# Fitting an antibody to a Pseudomonas Knr4/Smi1-like protein

A glutamine on a loop of the target, a Knr4/Smi1-like domain-containing protein from Pseudomonas, lay against several side chains of the starting antibody Fv at once. Around it stretched a surface mixing acidic and hydrophobic residues. All structures and binding outcomes here were computed, not measured.

Target sequence: MDRYEDLQPDKASGLLAKLETANAQVLAALTADHSQVPADYVAFMKELGWGEVGEAAYMLYEGLLTPDQVYDEDDELPLDGILLFGDDMQGYCSGFDTNNGWVVVDIDPVSREAHQVADSFSEYIREMLNDL

Starting Fv: VH: EVKLHQSGAELVNPGASVKISCKAPGYDLKHYKMEWVKQRPGHGLEWIGEIAFESGSTNYNEKFKDKATFTADTSSNTAYMQLSSLTSDDSAVYYCAKNPFIYWGQGTTVTVSS VL: DIELTQSPSSMYASLGERVTITCKASQDIHKWLNWFQQKPGKSPKTLIYHADRLMDGVPSRFSGSGSGQDYSLIISSLEFEDMGIYYCLQHRNRLLTFGGGTKLELK

Structure prediction before any mutation:
């Protein structure tokens, strides 16, 4: 249940202070819509939440979004099976590749190709926060 | 194609303020930062800071925190930089950029008269 | 602050030569480094992003390499249109910084 108890101080007064915990309907939809959604992502949304990380450092979405909900580009994106959870506000969006074991990918800001950057959300988010 | 369009050249008196605009098309990632850069002749490129468009959160280079103020208007996809208390050291070309400096504005020349 | 040291600050090269420009970071920047070209009177143009990824429309004679603290921009065979000033930028974290620039002139 408390996968991220060590990060609660950062939510109280640090990099995660602007996050809002996801409500029960969002949490329920995540698991109902996506039976294989990673438990560590759902736990993060429940324990810490979504929103802006730090000062313009990263944006975590409220739940998972499809590429057409995030990009203003038309319907020609080559991102089948990608579900997005956030972006760095610098053109790099991150998400899960649901066609490849829900590994974490970044979306290239020029080519729109997905590149695996982590095996899990927990690994990704902890590394991202440590780098801030 | 994403193109950034900046407001035109400014000739201003010492001690005055100037506000530079930078308009981006609304085609790209909805959550982005606008970067601001100063270039004086012979001085290369200096990062002034950034503003996150939707939240309005700002991050300033310490050198410019008392000089520049960023704002943004999400409805028009336009970012603004105000430079205050102008001196001759502020005469420069100012650029906006986005998607960590993948796309650049055309530049705005500010000349502080003597 | 993460400092970037570009080398050389200026150089002369002949058409057809291989040109290498380096950018050294004061700490590991994990390939979060871009390269720009600026011609006189023009805004900068991005050539390389993420250390080694080429922008669309940039000639294949340009390439980038590096990791950790050490990065290079390479022009495999210099052409006349490649004259100008080259800058690196890091965007690893908190404060973005530019290298000092490298002026590339025809010999």
């Amino acid at each position: 249940m408390d996968r991220y108890e060590d990060l609660q101080p950062d939510k109280a007064s640090g990099l995660l202070a602007k996050l809002e915990t996801a409500n029960a309907q969002v949490l329920a939809a995540l698991t109902a819509d996506h039976s294989q959604v990673p438990a560590d992502y759902v736990a993060f949304m429940k324990e810490l939440g979504w929103g802006e990380v730090g000062e313009a450092a990263y944006m975590l979405y409220e739940g998972l979004l499809t590429p057409d909900q995030v990009y203003d580009e038309d319907d020609e994106l080559p991102l089948d099976g990608i579900l997005l959870f956030g972006d760095d506000m610098q053109g790099y969006c991150s998400g899960f590749d649901t066609n490849n074991g829900w590994v974490v990918v970044d979306i290239d800001p020029v080519s729109r190709e997905a590149h695996q950057v982590a095996d899990s959300f927990s690994e990704y988010i902890r590394e991202m926060l440590n780098d801030l | 194609e994403v193109k950034l369009h900046q407001s035109g050249a400014e000739l201003v008196n010492p001690g005055a303020s100037v506000k530079i605009s930078c308009k981006a098309p609304g085609y790209d990632l909805k959550h982005y930062k606008m970067e601001w850069v100063k270039q004086r002749p012979g001085h290369g490129l200096e990062w002034i800071g950034e503003i996150a468009f939707e939240s309005g959160s700002t991050n300033y280079n310490e050198k410019f925190k008392d000089k520049a103020t960023f704002t943004a208007d999400t409805s028009s996809n336009t970012a603004y930089m105000q430079l205050s208390s102008l001196t001759s050291d502020d005469s420069a070309v100012y650029y906006c950029a986005k998607n960590p400096f993948i796309y650049w504005g055309q530049g705005t020349t500010v000349t502080v008269s003597s | 602050d993460i400092e970037l040291t570009q080398s050389p600050s200026s150089m002369y090269a002949s058409l057809g030569e291989r040109v290498t420009i380096t950018c050294k970071a004061s700490q590991d920047i994990h390939k979060w480094l871009n390269w720009f070209q600026q011609k006189p009177g023009k805004s900068p143009k991005t050539l390389i992003y993420h250390a080694d990824r080429l922008m669309d429309g940039v000639p294949s004679r340009f390439s980038g390499s590096g990791s950790g603290q050490d990065y290079s921009l390479i022009i495999s065979s210099l052409e006349f249109e490649d004259m100008g000033i080259y800058y690196c930028l890091q965007h690893r974290n908190r404060l973005l910084t530019f290298g000092g620039g490298t002026k590339l002139e025809l010999k």

Numbering runs sequentially along each chain. Antibody residues are marked heavy or light, and unmarked residues belong to the target. Each candidate was built on, and compared with, the incumbent, the best design up to that point.

## Candidate 1: light L95Q

Light L95Q left computed binding about the same. Neither leucine nor glutamine at this CDR-L3 position made steady contact with the target. Heavy Ser57 lost its hydrogen bond to Lys18, at no evident cost.

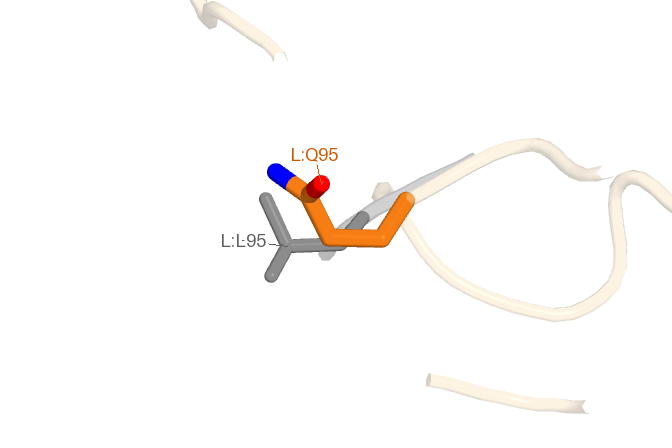
Light L95Q, with no target residue near enough to draw; close-ups show old side chains in gray, new ones in orange and target residues in blue. Dashes in these pictures mark polar contacts in a single prediction; some don't hold up in repeat predictions, and the text doesn't count them.

## Candidate 2: heavy N99L

Heavy N99L came out level in the prediction. In CDR-H3, heavy Asn99 had rested against Gln90, the loop glutamine, whereas leucine only grazed Gln90, Gly91 and Pro109. Light His91 gained a hydrogen bond to Gln90 while a few heavy-chain contacts slipped, perhaps an even trade.

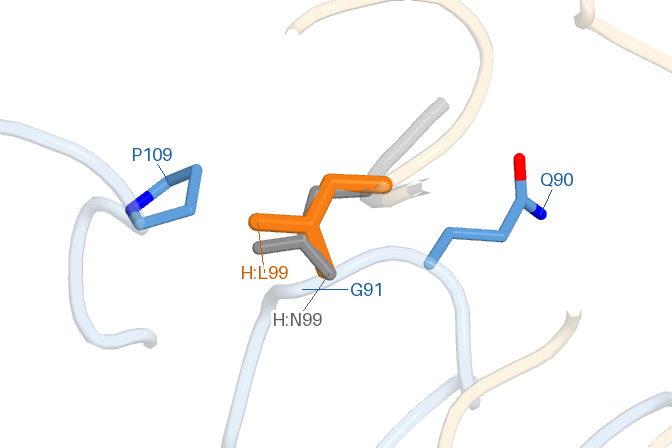
Heavy N99L beside Gln90, Gly91 and Pro109.

## Candidate 3: heavy Y27L + light D56E

The prediction hardly moved with heavy Y27L + light D56E. Both positions were peripheral. Heavy Tyr27 in CDR-H1 had brushed Asp72, and leucine made no lasting contact. In CDR-L2, either acid at light 56 merely skimmed Val110.

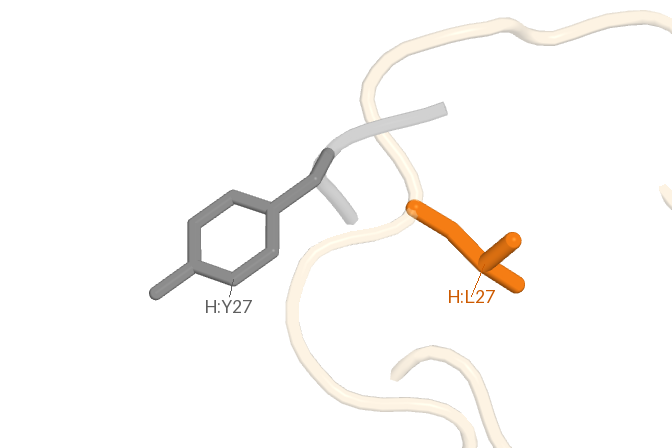
Heavy Y27L, with the old binder overlaid on the new pose and no target residue in drawing range.

## Candidate 4: heavy N99D

Heavy N99D was predicted to improve binding, and it became the incumbent. Aspartate kept the contact with Gln90 and added Gly91, while heavy Asp28 gained a hydrogen bond to the backbone of Asp72. No salt bridge appeared at heavy 99, so the benefit may have come from a closer fit that leucine had not achieved.

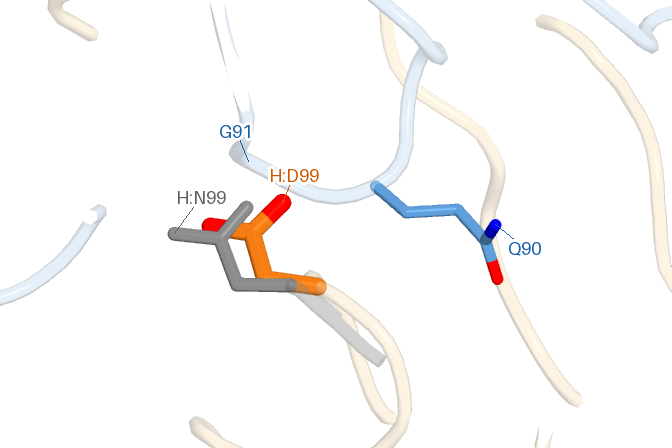
Heavy N99D against Gln90 and Gly91.

## Candidate 5: heavy P100G + light Y49E

Computed binding fell sharply with heavy P100G + light Y49E, and the complex could no longer be placed with confidence. Heavy Pro100 had sat against Gln90. Light Tyr49, a framework residue, had hydrogen-bonded to Asp108 and covered Asp108, Pro109 and Val110. Glycine could have loosened CDR-H3, and glutamate could have been repelled by Asp108, but their effects were not separated.

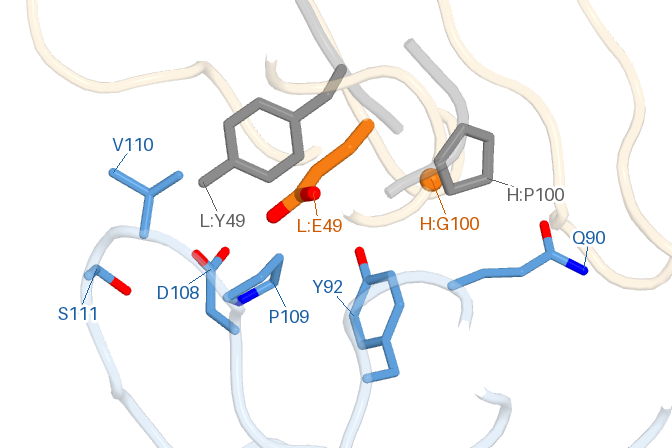
Light Y49E + heavy P100G, with Gln90, Tyr92 and Asp108 through Ser111.

## Candidate 6: heavy A52L

Heavy A52L came out far behind in the prediction. The CDR-H2 alanine had fitted against Ala56, and leucine leaned on Met89 instead. Heavy His31 lost its hydrogen bond to Asp87, heavy Asp28 its bond to the Asp72 backbone, and heavy Lys33 its contact with Gln90. The extra bulk may have displaced neighboring CDR-H1.

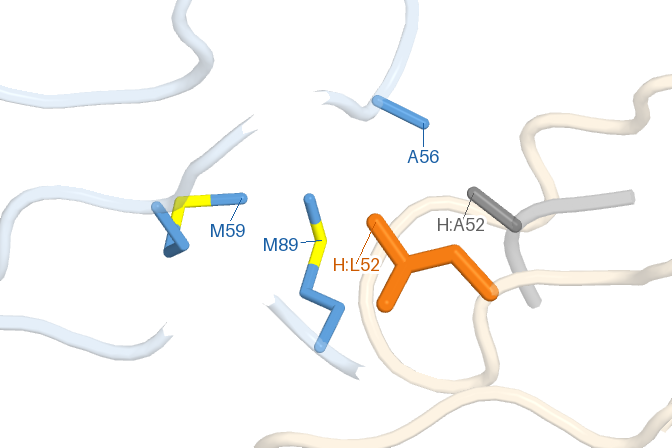
Heavy A52L among Ala56, Met59 and Met89.

## Candidate 7: heavy K33R + heavy P100Y

With heavy K33R + heavy P100Y, computed binding went down. Heavy Lys33 in CDR-H1 had hydrogen-bonded to the backbones of Ala56 and Met89 and lain against both residues and Gln90. Arginine kept those bonds and reached the Asp88 backbone, but no longer packed against Ala56 or Met89.

Heavy Tyr100 touched Tyr92 as well as Gln90, which gained hydrogen bonds. Meanwhile CDR-H2 lost bonds to Lys18, Glu52 and the Glu55 backbone. Two larger residues may have improved local contacts at the expense of the wider fit.

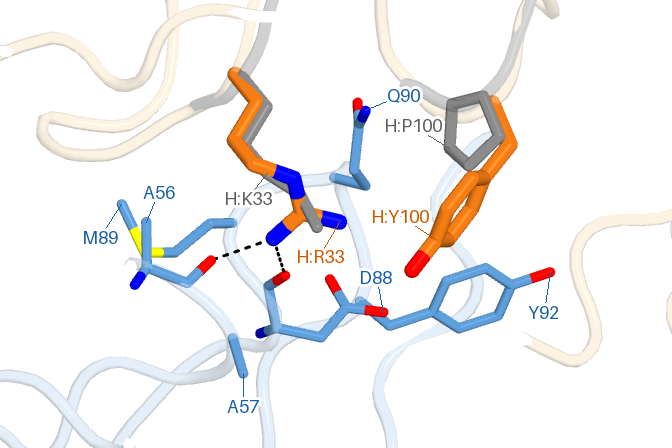
Heavy K33R + heavy P100Y, with Ala56, Ala57, Asp88, Met89, Gln90 and Tyr92.

## Candidate 8: heavy D28K + heavy K30N

The design carrying heavy D28K + heavy K30N was predicted to bind more tightly and took over as incumbent, retaining heavy N99D. Heavy Asp28 had touched Tyr71 and bonded to the Asp72 backbone, but sat near that residue's negative charge. Lysine stretched along Gln69, Val70, Tyr71 and Asp72, hydrogen-bonding to the backbones of Asp68 and Tyr71 and, through its own backbone, to Asp72. Heavy Leu29 also picked up Tyr61.

Heavy 30 had no steady contact before or after. Relieving repulsion and adding bonds at heavy 28 is the likelier explanation, though neither change was tried alone.

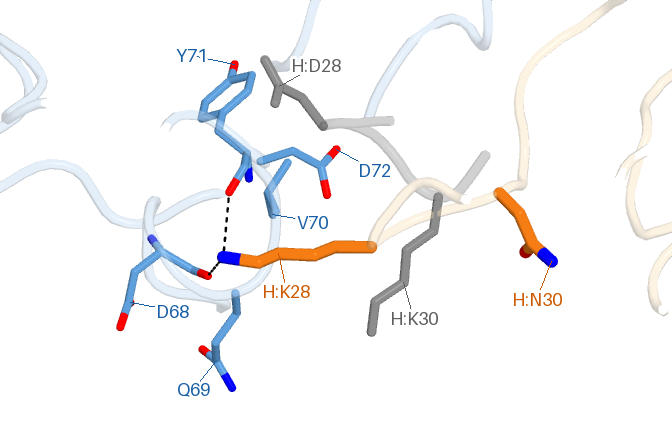
Heavy D28K + heavy K30N by Asp68 through Asp72, with the old binder overlaid on the new pose.

## Candidate 9: heavy K33F + light H91Y

Heavy K33F + light H91Y was predicted to impair binding severely. Phenylalanine still touched Ala56 and Met89, but lost the lysine's hydrogen bonds and its contact with Gln90. In CDR-L3, light Tyr91 pressed against Gln90, which histidine had only grazed. Heavy Ser55 and Ser57 both let go of Glu52.

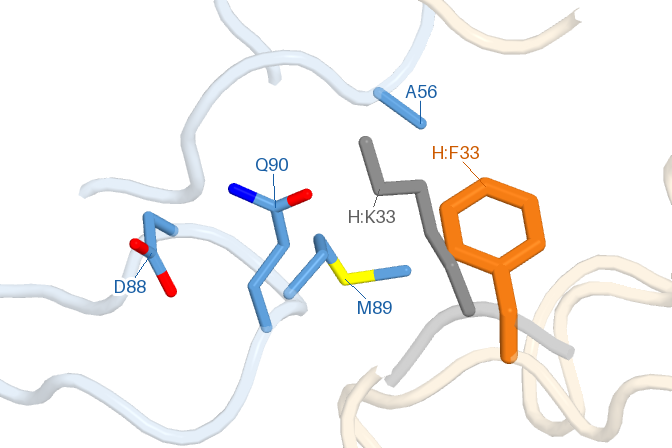
Heavy K33F with Ala56, Asp88, Met89 and Gln90.

## Candidate 10: heavy K33F

On its own, heavy K33F came out behind in the prediction. The ring again met Ala56 and Met89 without hydrogen bonding, and CDR-H2 lost its bonds to Glu52 and the Glu55 backbone. This spot probably needed a slender chain with a donor at its tip, which an aromatic ring cannot replace. The drop was smaller than in candidate 9, suggesting that light H91Y had added to the harm.

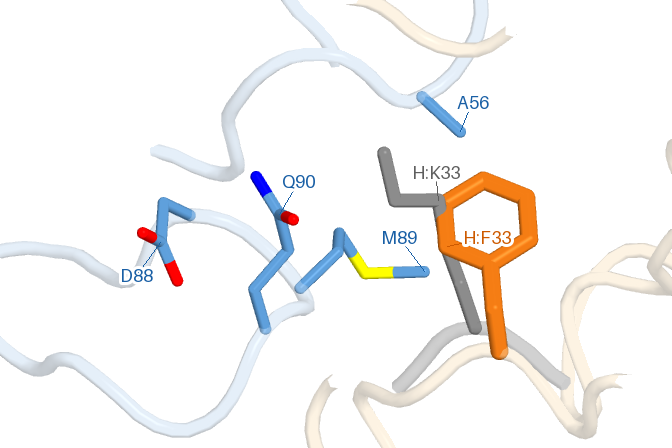
Heavy K33F as a single change, near Ala56, Asp88, Met89 and Gln90.

## Candidate 11: heavy E54Y + light W32R

Computed binding went down steeply with heavy E54Y + light W32R. Heavy 54 in CDR-H2, previously out of contact, now touched Met59. In CDR-L1, arginine kept the tryptophan's contact with Tyr92 and added a salt bridge to Asp106. However, heavy Lys33 came away from Ala56, and heavy Lys28 and Asn59 each lost a hydrogen bond. The new contacts may have strained the existing fit, but neither change can be singled out.

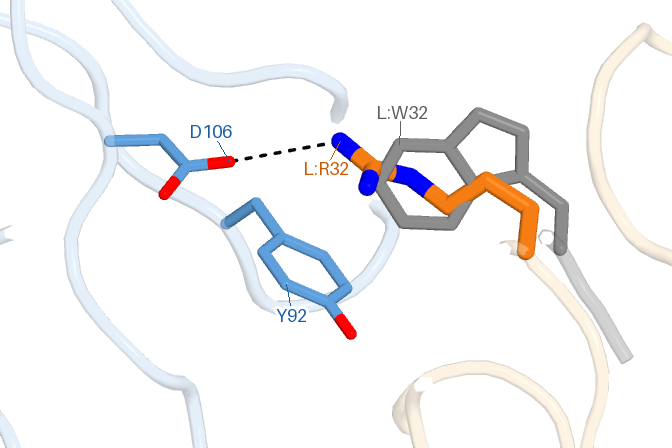
Light W32R with Tyr92 and Asp106.

## Candidate 12: heavy K33F + light L96F

Heavy K33F + light L96F was predicted to bind much more weakly. Of the lysine's contacts, heavy Phe33 retained only the packing on Ala56. Light 96 in CDR-L3 went from no steady contact to brushing Gln90, and heavy Lys28 lost its hold on Tyr71 and its bond to Asp72. As in candidate 9, another ring near Gln90 seemed to deepen the loss from heavy K33F.

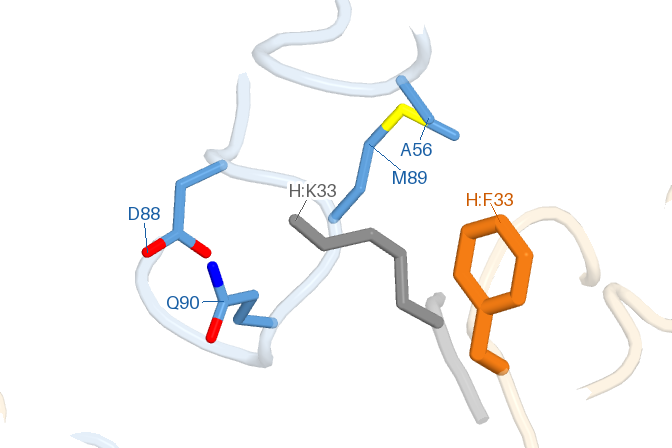
Heavy K33F in this pairing, beside Ala56, Asp88, Met89 and Gln90.

## Candidate 13: heavy A52L

Tried on the newer incumbent, heavy A52L again fell far behind in the prediction. Alanine had only lightly touched Ala56 and Met89, while leucine bore against Met89. Heavy Ser55 and Ser57 lost their bonds to Glu52, and heavy Lys28 its bond to Asp72. Light contact evidently did not guarantee room for a bigger residue.

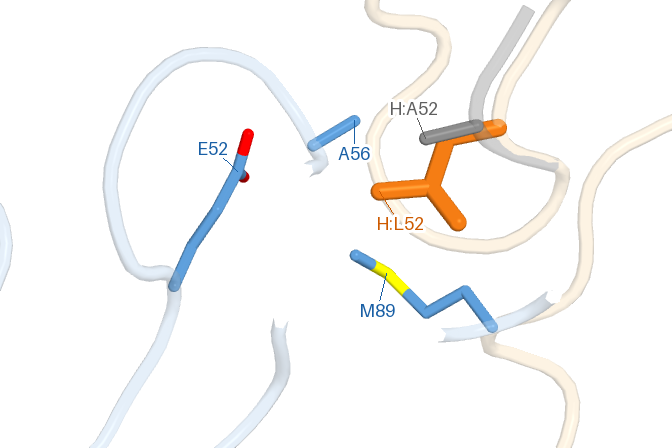
Heavy A52L with Glu52, Ala56 and Met89.

## Candidate 14: heavy A52L + heavy P100A

Heavy A52L + heavy P100A roughly tied with the incumbent in the prediction. Heavy Leu52 still met Met89, and heavy Ala100 kept the proline's contact with Gln90. Light Arg94 reached Glu55, and light Arg92 bonded to the Asp131 backbone.

Compared with candidate 13, heavy P100A offset the leucine's penalty, perhaps by letting the interface resettle. The bonds to Glu52 were still missing, so their loss alone could not explain that penalty.

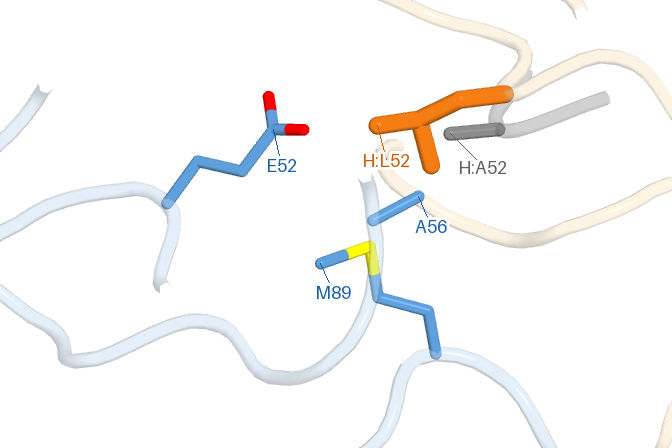
Heavy A52L in this pairing, near Glu52, Ala56 and Met89.

## Candidate 15: light H30K

Light H30K made no clear difference to computed binding. The CDR-L1 histidine had lacked steady contact, whereas lysine formed a salt bridge with Asp131. Light Arg92 already paired with that aspartate, so another positive partner may have had little to add.

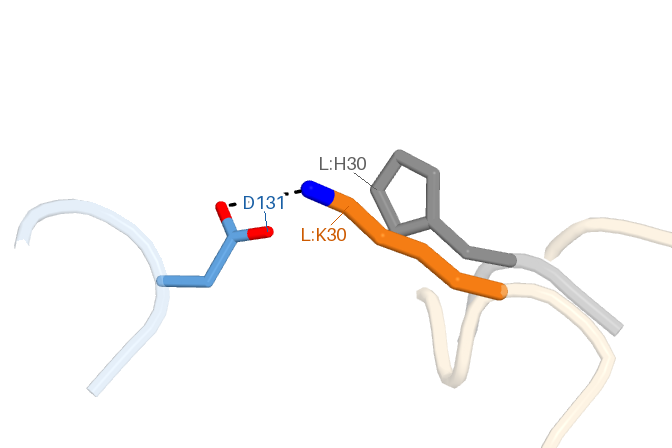
Light H30K with Asp131.

## What this target wants

The best design was candidate 8, carrying heavy D28K + heavy K30N + heavy N99D and the original light chain. It came out far ahead of the start in the prediction, with a confidently modelled interface.

Final Fv: VH: EVKLHQSGAELVNPGASVKISCKAPGYKLNHYKMEWVKQRPGHGLEWIGEIAFESGSTNYNEKFKDKATFTADTSSNTAYMQLSSLTSDDSAVYYCAKDPFIYWGQGTTVTVSS VL: DIELTQSPSSMYASLGERVTITCKASQDIHKWLNWFQQKPGKSPKTLIYHADRLMDGVPSRFSGSGSGQDYSLIISSLEFEDMGIYYCLQHRNRLLTFGGGTKLELK

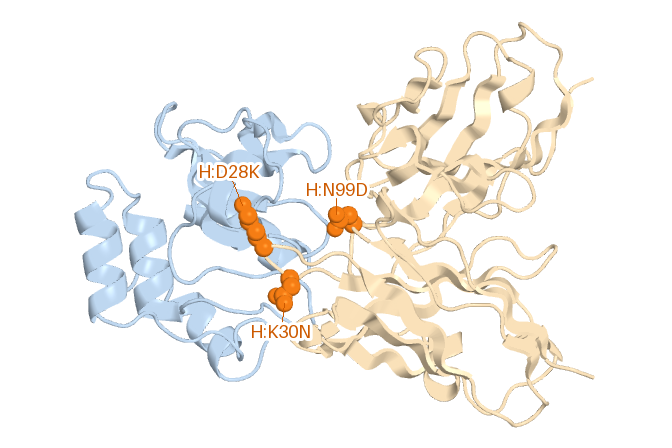
The final complex, with the target in pale blue, the binder in pale orange and changed side chains as orange spheres.

The predictions favored lysine at heavy 33, bonding to the Ala56 backbone beside Met89 and Gln90, and aspartate at heavy 99, against Gln90 and Gly91. They also favored lysine at heavy 28 along Asp68 through Asp72, as tested with heavy Asn30. Heavy 52 was safest as alanine, since leucine was tolerated only with alanine replacing heavy Pro100.

Around these, the modelled interface used heavy Leu29 and His31 on the patch around Tyr61, and heavy Ser55 and Ser57 as donors to Glu52. Light Trp32 and Tyr49 supplied aromatic surfaces for Tyr92 and Asp108 through Val110, while light Arg53 and Arg92 paired with Asp108 and Asp131.

The predictions argued against phenylalanine at heavy 33, especially with more rings near Gln90, and against the pairs heavy K33R + heavy P100Y, heavy P100G + light Y49E and heavy E54Y + light W32R. Extra salt bridges did not by themselves bring a computed gain, so a new contact was best judged alongside what happened to the rest of the interface.